Reworking a nanobody against a Planctomycetota histidine kinase, one question at a time

The target is a histidine kinase from a Planctomycetota bacterium, in a chain that may be only one domain of the full protein. The binder is a nanobody, a single antibody domain that reaches its target mainly through three loops, CDR1, CDR2 and CDR3. Every structure and binding effect described here is computed, not measured. Residues are numbered sequentially along each chain shown, so the nanobody's numbers do not follow an antibody scheme.

Target sequence: MKRQTDAHLEALKQELRVTINELNLLHHPVYPGDPKRIREMELMVAELRQAIGERRALLNAPAPSTPHPG
Starting nanobody sequence: QVQLQESGGGLVQAGGSLTLSCAVSGLIDSIGTIGWFRQAPGKEREFVAAIYWDRPSTYYTDSVKGRFTISRDNAKNTVFLQMNSLKPEDTAVYYCAASKSYTLLRFRNPSEINYWGQGTQVTVSS

Predicted structure:
């Protein structure tokens, strides 16, 4: 079974890839980045991973039922 | 692509309260984060508060924590800034701002903002 592409999920994944690439540059073996910036980038990665997980769960959840008398 | 229209600014005494509104229209699906900046006379535009467009988490600059609350009503495509315990140093033009980025920490930087409102004046008298 094939799910439709979700533009929001793809945008989250793209921002995560960009953020991880930036973080990897800060771990340069000769010119490592500022520790405060590294920690901020790590927090952004965690933030994006959480958002992706929440979006995937929403896309896989059954549609909520509308309350119905009778 | 996205239009932002602020309202609710005005004159208020120190210790008072004010609520700003930002009506959002256009290609709203492109918005990841939305929030507020302010600019006092002779100063740079500075970050105030941000919220995800589709999640409840918020982020505030330190000087407004505990006094200001950002919220949204996505049924009305509207973002609010509730400002309590206002101080003269809160006097500024307040701008609604929106970013395509999905990270609140990036929102703090004006260069990450894709769309700006026209601004609404808030004046806090002592």
């Amino acid at each position: 079974m094939k799910r439709q592409t979700d533009a929001h999920l793809e945008a989250l994944k793209q921002e995560l890839r960009v953020t991880i690439n930036e973080l990897n540059l800060l771990h340069h073996p000769v010119y490592p980045g500022d520790p405060k910036r590294i920690r901020e980038m790590e927090l952004m990665v965690a933030e994006l991973r959480q958002a992706i997980g929440e979006r995937r769960a929403l896309l896989n959840a059954p549609a909520p039922s509308t309350p119905h008398p009778g | 692509q996205v239009q932002l229209q602020e309202s609710g600014g005005g004159l208020v005494q120190a210790g008072g309260s004010l609520t700003l509104s930002c009506a959002v229209s256009g290609l709203i699906d492109s918005i990841g984060t939305i929030g507020w900046f302010r600019q006092a006379p002779g100063k740079e535009r500075e970050f105030v508060a941000a919220i995800y467009w589709d999640r409840p988490s918020t982020y505030y600059t330190d000087s407004v924590k505990g006094r200001f609350t950002i919220s949204r009503d996505n049924a009305k495509n509207t973002v609010f800034l509730q400002m309590n315990s206002l101080k003269p140093e809160d006097t500024a033009v307040y701008y609604c701002a929106a970013s395509k980025s999905y990270t609140l920490l990036r929102f703090r930087n004006p260069s990450e903002i894709n769309y700006w409102g026209q601004g609404t004046q808030v004046t806090v008298s002592s």

The starting design is modelled against helical stretches of the target, on a surface that mixes nonpolar residues (Ala11, Leu12, Leu43, Met44, Leu48, Ala51) with many acidic ones (Glu15, Glu22, Glu40, Glu47, Glu54). CDR3 does most of the work. Its Tyr102 rests on the target's His8, Ala11 and Leu12 while its backbone hydrogen-bonds to Glu15; Ser101 and Thr103 also hydrogen-bond to Glu15; Thr103 packs against Met44, Glu47 and Leu48; Leu104 hydrogen-bonds to Glu47 through its backbone; and Leu105 packs on Leu43 and Met44. Two CDR3 arginines pair with acids: Arg106 with Glu15 and Glu22, Arg108 with Glu40. From CDR2, Tyr52 hydrogen-bonds to Glu47, Asp54 packs on His8, and Arg55 pairs with Glu54 and packs on Ala51. In each question below, one mutant is compared with the parent sequence, meaning the best design so far.

Q: The parent sequence is the starting design. In CDR3, Arg106Asn swaps a long, positively charged side chain for a short, neutral, polar one. What happens?

A: The edit is predicted to be damaging, so the parent sequence stays. Arg106 forms salt bridges with the target's Glu15 and Glu22, hydrogen-bonds to Thr19 and packs on Met44. With Asn106 the model gives no reliable placement, so no new contacts can be read. The loss of positive charge facing two acids is a likely reason.

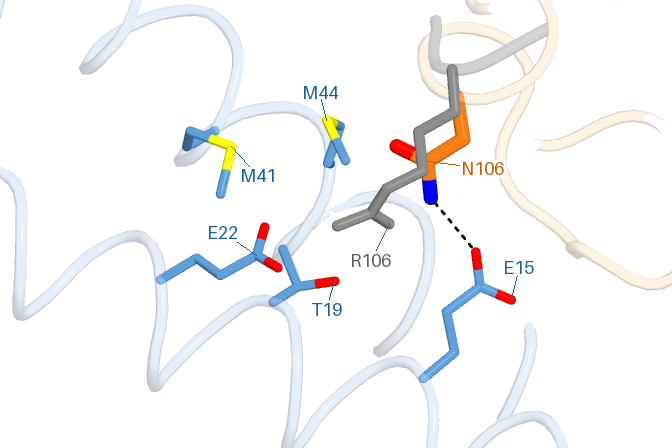
Close-up of Arg106Asn, with the old side chain in gray, the new one in orange and target residues Glu15, Thr19, Glu22, Met41 and Met44 in blue. Throughout, dashed lines are the polar contacts of just the one model drawn; a bond that most other predictions lack is treated as absent in the text.

Q: Tyr102Arg replaces an aromatic ring in CDR3 with a long, charged side chain. Does the surface accept it?

A: This mutant is predicted to be damaging and is dropped. Tyr102 lies on the target's His8, Ala11 and Leu12, with its backbone bonded to Glu15. No dependable pose emerges for Arg102. A charged chain is probably a poor substitute for a ring on a patch that includes Ala11 and Leu12.

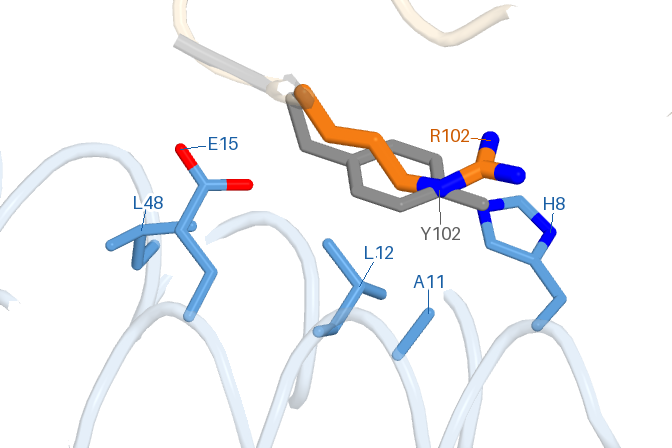
Close-up of Tyr102Arg with target residues His8, Ala11, Leu12, Glu15 and Leu48.

Q: Two edits come together: Ile34Met in CDR1, one nonpolar side chain for another, and Arg55Gly in CDR2, which removes a side chain altogether. How does the pair fare?

A: The pair is predicted to be damaging, and neither edit is kept. Residue 34 has no steady contact with the target before or after. Arg55 starts out packed on the target's Ala51 and paired with Glu54; Gly55 has neither contact and only grazes the target's His8 and Arg55. Losing the charged side chain may well matter, but the pair does not isolate it.

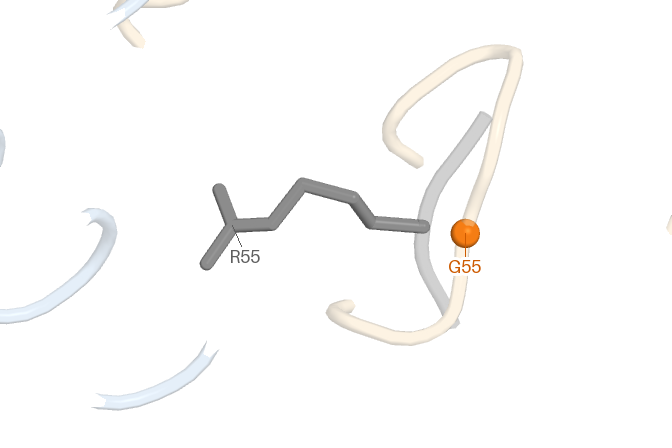
Close-up of Arg55Gly, the old binder laid onto the new pose, with no target residue close enough to be drawn.

Q: Tyr102Glu and Leu105Ile, both in CDR3, are made together. The first trades a ring for an acid; the second only reshapes a nonpolar side chain. What is the result?

A: Together they are predicted to be damaging, and the parent sequence is unchanged. Tyr102 covers His8, Ala11 and Leu12, and Leu105 packs on Leu43 and Met44, but the mutant has no pose firm enough to show what replaces these contacts. A negative charge placed near the target's Glu15 could be unfavorable, though the two edits cannot be separated here.

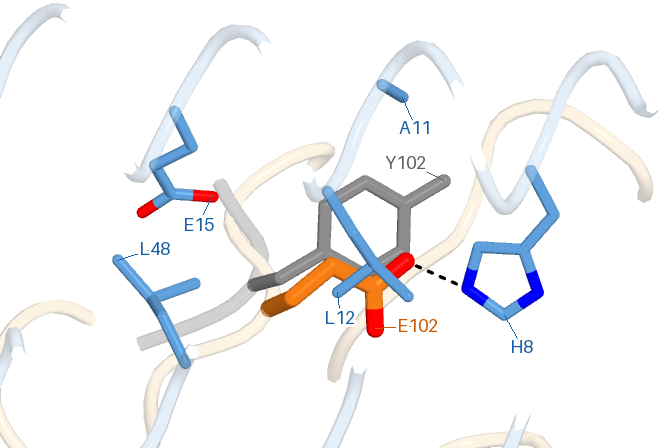
Close-up of Tyr102Glu with target residues His8, Ala11, Leu12, Glu15 and Leu48.

Q: Tyr102Trp keeps an aromatic side chain but makes it larger. Is aromaticity enough?

A: No: the edit is predicted to be damaging and is not carried forward. Tyr102's contacts with His8, Ala11 and Leu12 have no trustworthy counterpart for Trp102, because the predicted placement is uncertain. The larger ring system may simply be too bulky for this spot.

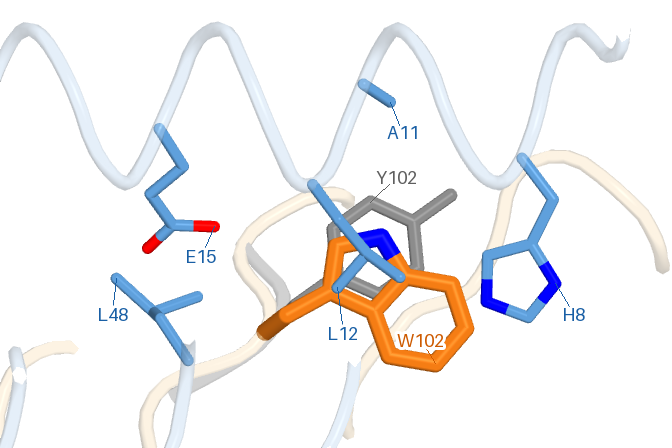
Close-up of Tyr102Trp with target residues His8, Ala11, Leu12, Glu15 and Leu48.

Q: Tyr102Phe keeps the single ring and removes only its hydroxyl group. Does that polar group matter?

A: The edit is predicted to be advantageous, and Phe102 joins the parent sequence. The listed contacts are the same before and after: packing on His8, Ala11 and Leu12, plus the backbone hydrogen bond to Glu15. The contacts therefore do not account for the gain directly, but a less polar ring plausibly suits the nonpolar part of this patch.

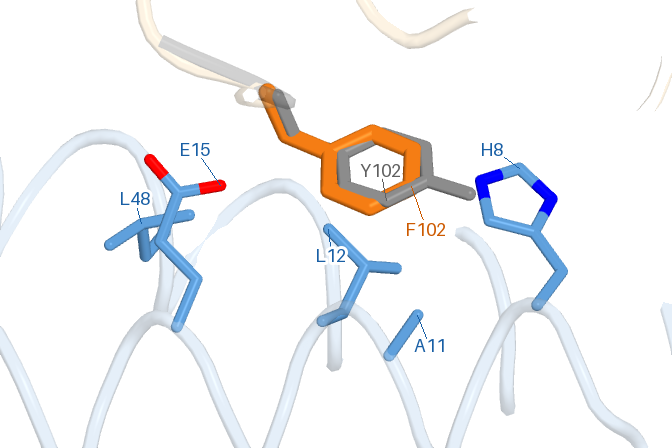
Close-up of Tyr102Phe with target residues His8, Ala11, Leu12, Glu15 and Leu48.

Q: With Phe102 in the parent sequence, Phe102Ser puts a very small, polar side chain at the same place. How much does the ring contribute?

A: A great deal, by this prediction: the edit is expected to be severely damaging, and Phe102 stays. The ring's packing on His8, Ala11 and Leu12 is what the parent offers, and the Ser102 mutant has no convincing pose at all. Serine is too small to cover the same surface, which likely explains much of the loss.

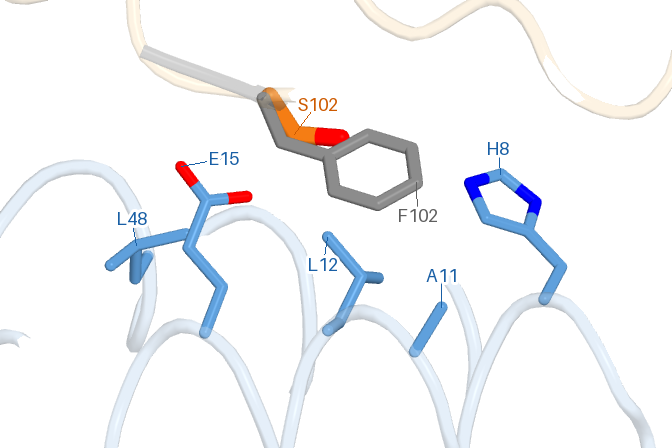
Close-up of Phe102Ser with target residues His8, Ala11, Leu12, Glu15 and Leu48.

Q: Arg55Ala, in CDR2, cuts a long charged side chain down to a small nonpolar one, this time as a single edit. What does it do?

A: It is predicted to be severely damaging, and Arg55 is retained. In the parent sequence Arg55 forms a salt bridge with the target's Glu54 and packs on Ala51. The mutant's binding position is too uncertain to list contacts. Alanine has neither the charge to pair with Glu54 nor the length of arginine, a reasonable explanation for the drop.

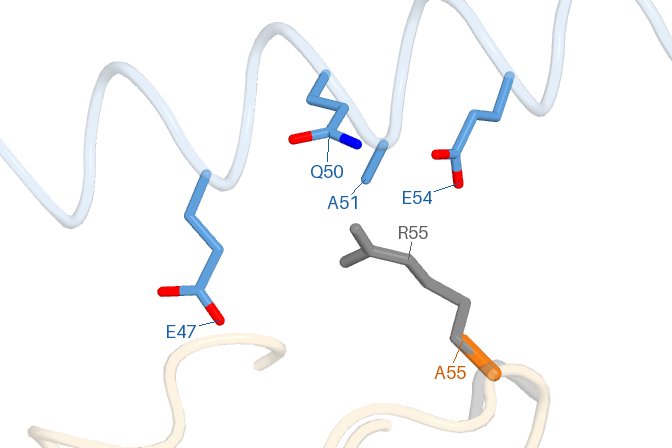
Close-up of Arg55Ala, the variant laid onto the earlier design's pose, with target residues Glu47, Gln50, Ala51 and Glu54.

Q: Two neighbors in CDR3 change at once: Phe102His, a more polar ring, and Thr103Tyr, a much larger side chain. Can the loop take both?

A: The double mutant is predicted to be severely damaging and is set aside. Phe102 packs on His8, Ala11 and Leu12, and Thr103 on Met44, Glu47 and Leu48, whereas the mutant yields no clear pose. Added polarity at 102 or added bulk at 103 could be at fault; the pair does not say which.

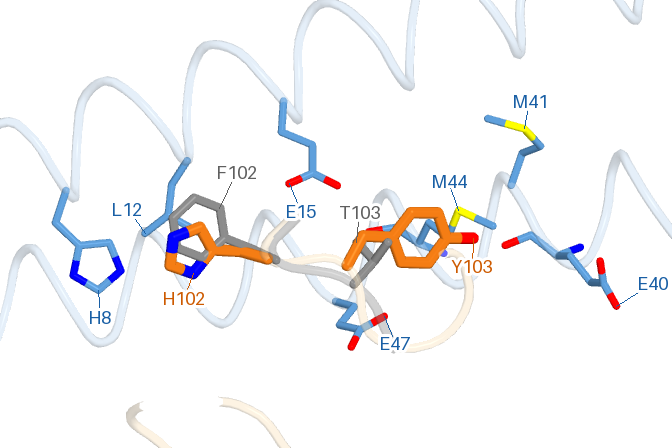
Close-up of Thr103Tyr and Phe102His, the variant laid onto the earlier design's pose, with target residues His8, Leu12, Glu15, Glu40, Met41, Met44 and Glu47.

Q: Tyr52Asn and Pro56Asp are made together in CDR2. One shrinks an aromatic side chain to a small polar one; the other introduces a negative charge. What follows?

A: The pair is predicted to be advantageous, and both edits enter the parent sequence. Oddly, contacts are lost: Tyr52 hydrogen-bonds to and packs on the target's Glu47, while Asn52 scarcely meets it, and Thr103 no longer packs on Leu48. Residue 56 has no steady target contact either way. The contacts do not explain the gain, nor can it be assigned to one edit.

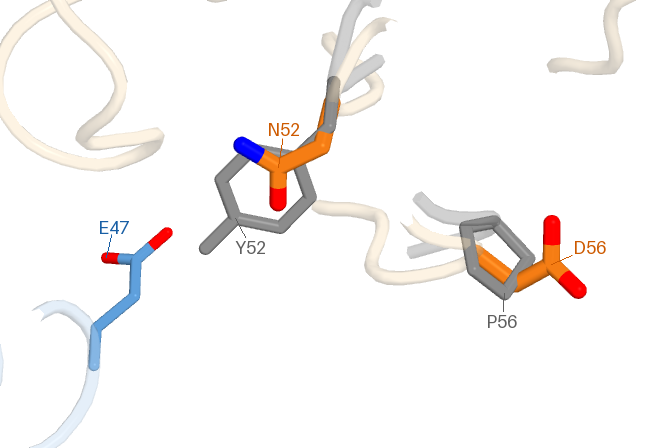
Close-up of Tyr52Asn and Pro56Asp with target residue Glu47.

Q: Arg108Tyr, toward the end of CDR3, exchanges a positive charge for a neutral ring. Is the charge needed?

A: Apparently so, since the edit is predicted to be severely damaging and Arg108 stays. Arg108 forms a salt bridge with the target's Glu40, and Tyr108 makes only slight contact there. Thr103 regains packing on Leu48, yet this does not rescue the mutant. The lost charge pairing is the likeliest cause.

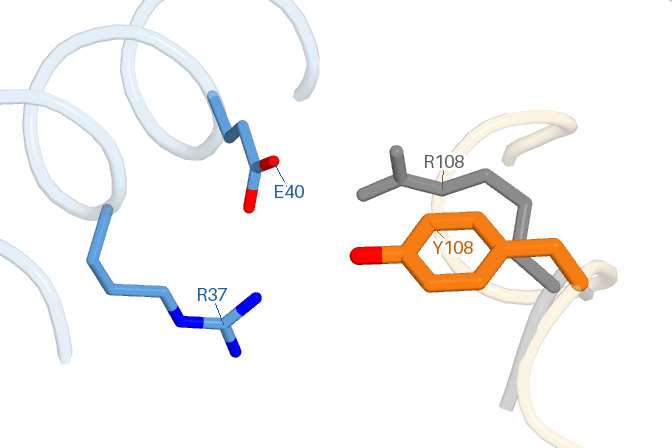
Close-up of Arg108Tyr with target residues Arg37 and Glu40.

Q: Phe102Val leaves a nonpolar side chain at 102 but makes it smaller and removes the ring. Is being nonpolar sufficient?

A: It is not; the edit is predicted to be damaging, and the parent sequence keeps Phe102. Val102 still packs on Leu12 and Glu15 and keeps the backbone hydrogen bond to Glu15, but the packing on His8 and Ala11 disappears. A smaller side chain probably covers too little of the patch.

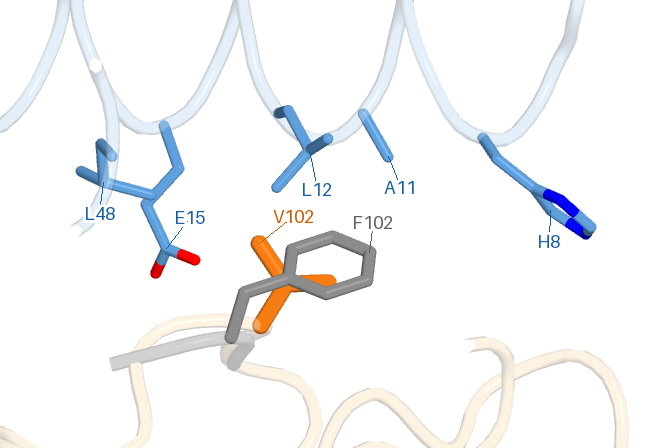
Close-up of Phe102Val with target residues His8, Ala11, Leu12, Glu15 and Leu48.

Q: Leu105Ile now appears alone in CDR3, keeping size and nonpolar character while moving the branch point. Does the shape matter?

A: Hardly: the edit is predicted to be tolerated, with binding about the same, and the parent sequence keeps Leu105. Ile105 still packs on Leu43 and Met44, though no longer on Glu40, and Thr103 gains packing on Leu48. Similar size and polarity fit this near-neutral result.

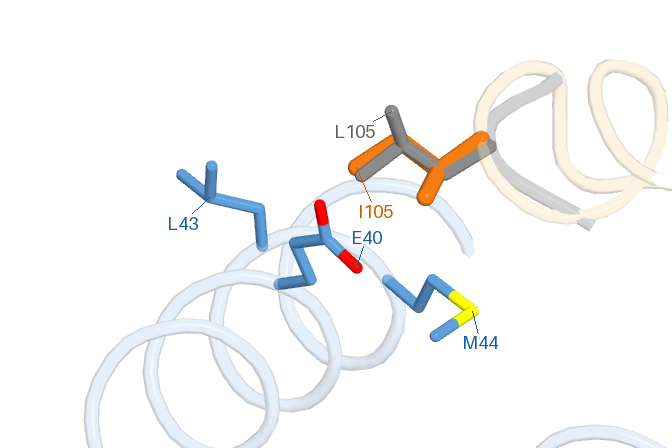
Close-up of Leu105Ile with target residues Glu40, Leu43 and Met44.

Q: Arg55Lys in CDR2 and Arg106Tyr in CDR3 are combined. One keeps the positive charge; the other replaces it with a ring. How does this mutant compare?

A: It is predicted to be severely damaging, and both arginines remain. Arg55 pairs with Glu54 and packs on Ala51; Arg106 pairs with Glu15 and Glu22, hydrogen-bonds to Thr19 and packs on Met44. The mutant's pose is too doubtful to follow either set of contacts. Loss of charge at 106 may contribute, but the share due to each edit is unknown.

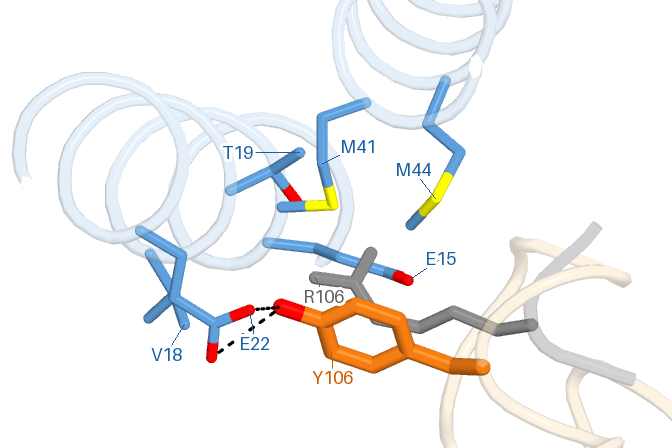
Close-up of Arg106Tyr with target residues Glu15, Val18, Thr19, Glu22, Met41 and Met44.

Q: Phe102Gln gives position 102 a polar side chain able to hydrogen-bond. Could that replace the ring?

A: The edit is predicted to be severely damaging, so Phe102 stays. Gln102 does gain a hydrogen bond to the target's His8 and retains the backbone bond to Glu15, but its packing shrinks to Leu12 alone. Asp54 also loses its own hydrogen bond to His8. The new polar contact seemingly does not repay the lost nonpolar coverage.

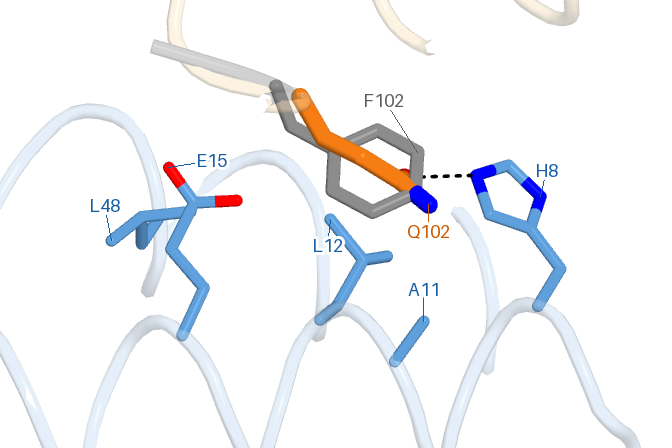
Close-up of Phe102Gln with target residues His8, Ala11, Leu12, Glu15 and Leu48.

Q: Thr103Ile, in the middle of CDR3, replaces a small polar side chain with a larger nonpolar one. Is the trade worthwhile?

A: It is predicted to be advantageous, and Ile103 joins the parent sequence. Thr103 hydrogen-bonds to Glu15 and packs on Met44; Ile103 gives up that bond but packs on Glu15, Met44 and Leu48. There are costs nearby: Arg106 loses its salt bridge with Glu15 and its hydrogen bond to Thr19, and sits close to the target's like-charged Arg37. Greater nonpolar contact with Met44 and Leu48 may outweigh them.

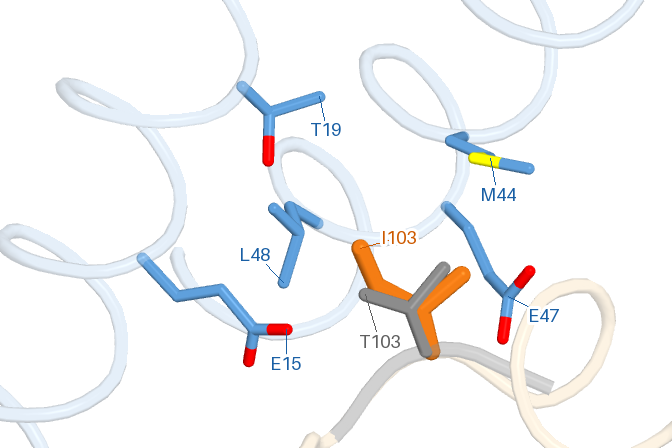
Close-up of Thr103Ile with target residues Glu15, Thr19, Met44, Glu47 and Leu48.

Q: Leu104Arg puts a positive charge in CDR3 where a nonpolar side chain was. With acids so common on this surface, does it help?

A: It is predicted to be severely damaging, and Leu104 is kept. The backbone hydrogen bond to Glu47 survives, and Arg104 even forms a salt bridge with Glu47 in place of leucine's packing. The listed contacts thus do not explain the loss. One possibility is that a long, charged side chain is poorly accommodated here.

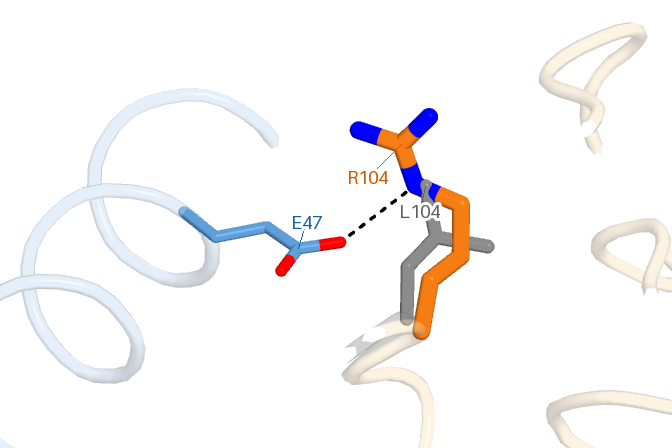
Close-up of Leu104Arg with target residue Glu47.

Q: Arg106Ala returns to position 106, now beside Ile103, and removes both the charge and most of the side chain. Is the arginine still important?

A: Less than one might expect: the edit is predicted to be tolerated, with little net change, and the parent sequence keeps Arg106. The salt bridge with Glu22 goes, contact with Met44 nearly vanishes, and Asp54 loses its hydrogen bond to His8. Relief from the nearby like charge of the target's Arg37 may offset these losses.

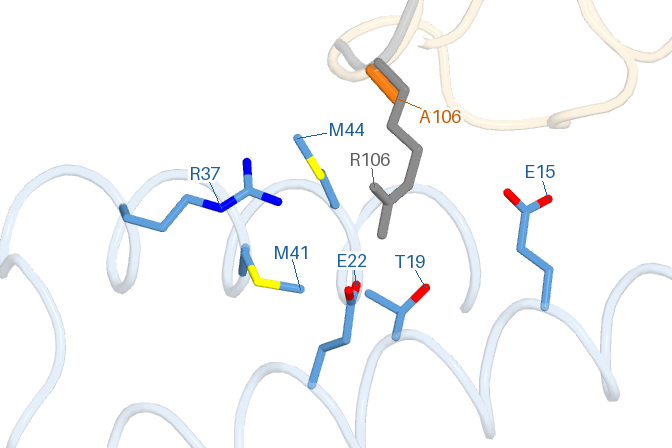
Close-up of Arg106Ala with target residues Glu15, Thr19, Glu22, Arg37, Met41 and Met44.

Q: Ser101Asn, at the start of the CDR3 contact region, swaps one polar side chain for a somewhat larger one. Does the extra size matter?

A: The edit is predicted to be severely damaging, and Ser101 stays. Asn101 keeps the hydrogen bond to Glu15 and adds packing on it, while Phe102 also packs on Glu15 and Ile103 on Glu47. More contacts accompany a much worse result, so they do not explain it; the added bulk may be unwelcome.

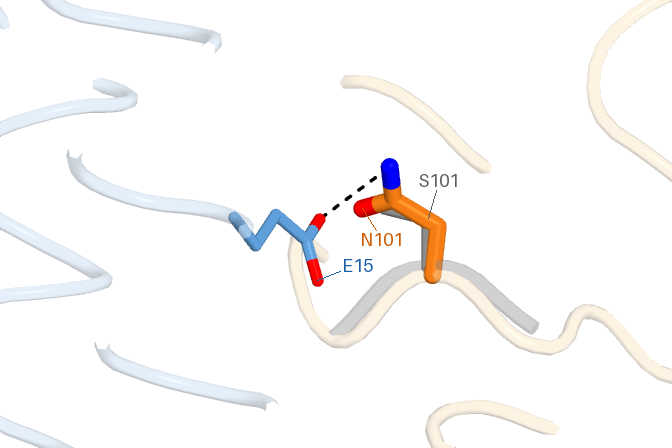
Close-up of Ser101Asn with target residue Glu15.

The overall best is therefore the parent sequence carrying Tyr52Asn, Pro56Asp, Tyr102Phe and Thr103Ile. It is predicted to bind far better than the starting design, with a confident modelled interface.

Final nanobody sequence: QVQLQESGGGLVQAGGSLTLSCAVSGLIDSIGTIGWFRQAPGKEREFVAAINWDRDSTYYTDSVKGRFTISRDNAKNTVFLQMNSLKPEDTAVYYCAASKSFILLRFRNPSEINYWGQGTQVTVSS

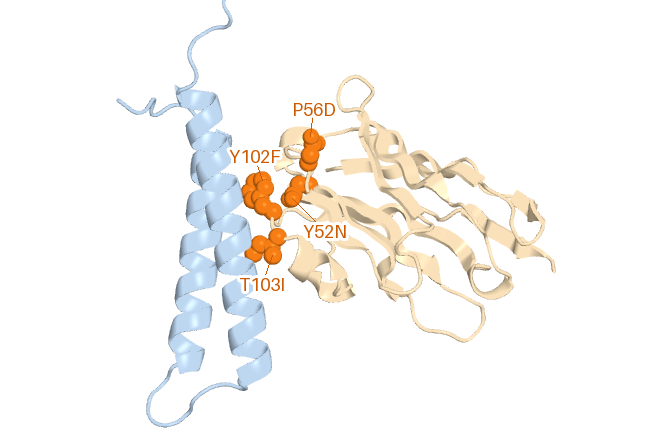
The whole final complex, with the target in pale blue, the binder in pale orange and the side chains that differ from the start as orange spheres.

What does this target want from a binder? The predictions favor a CDR3 that lays nonpolar side chains on the helices and places positive charges beside their acids. Position 102 is the most thoroughly tested: phenylalanine is favored, tyrosine is second to it, and larger, smaller, polar or charged replacements all fare worse, with the caveat that glutamate and histidine were tried only alongside other edits. At 103, isoleucine is favored over threonine; tyrosine failed only in company with Phe102His. Position 105 accepts leucine or isoleucine, while 104 favors leucine over arginine, even with an acid within reach.

Among the charged positions, Arg108 facing Glu40 and Arg55 facing Glu54 look worth keeping. Whether lysine could serve at 55 is unresolved. Arg106 depends on its surroundings: replacing it with asparagine hurts in the starting design, yet alanine is tolerated once Ile103 is present. Ser101 is best left small. The CDR2 pair Asn52 and Asp56 is favored as a unit, for reasons the contacts do not reveal. Above all, the predictions advise against trading nonpolar coverage at 102 for polarity, and against judging an edit by its number of contacts alone.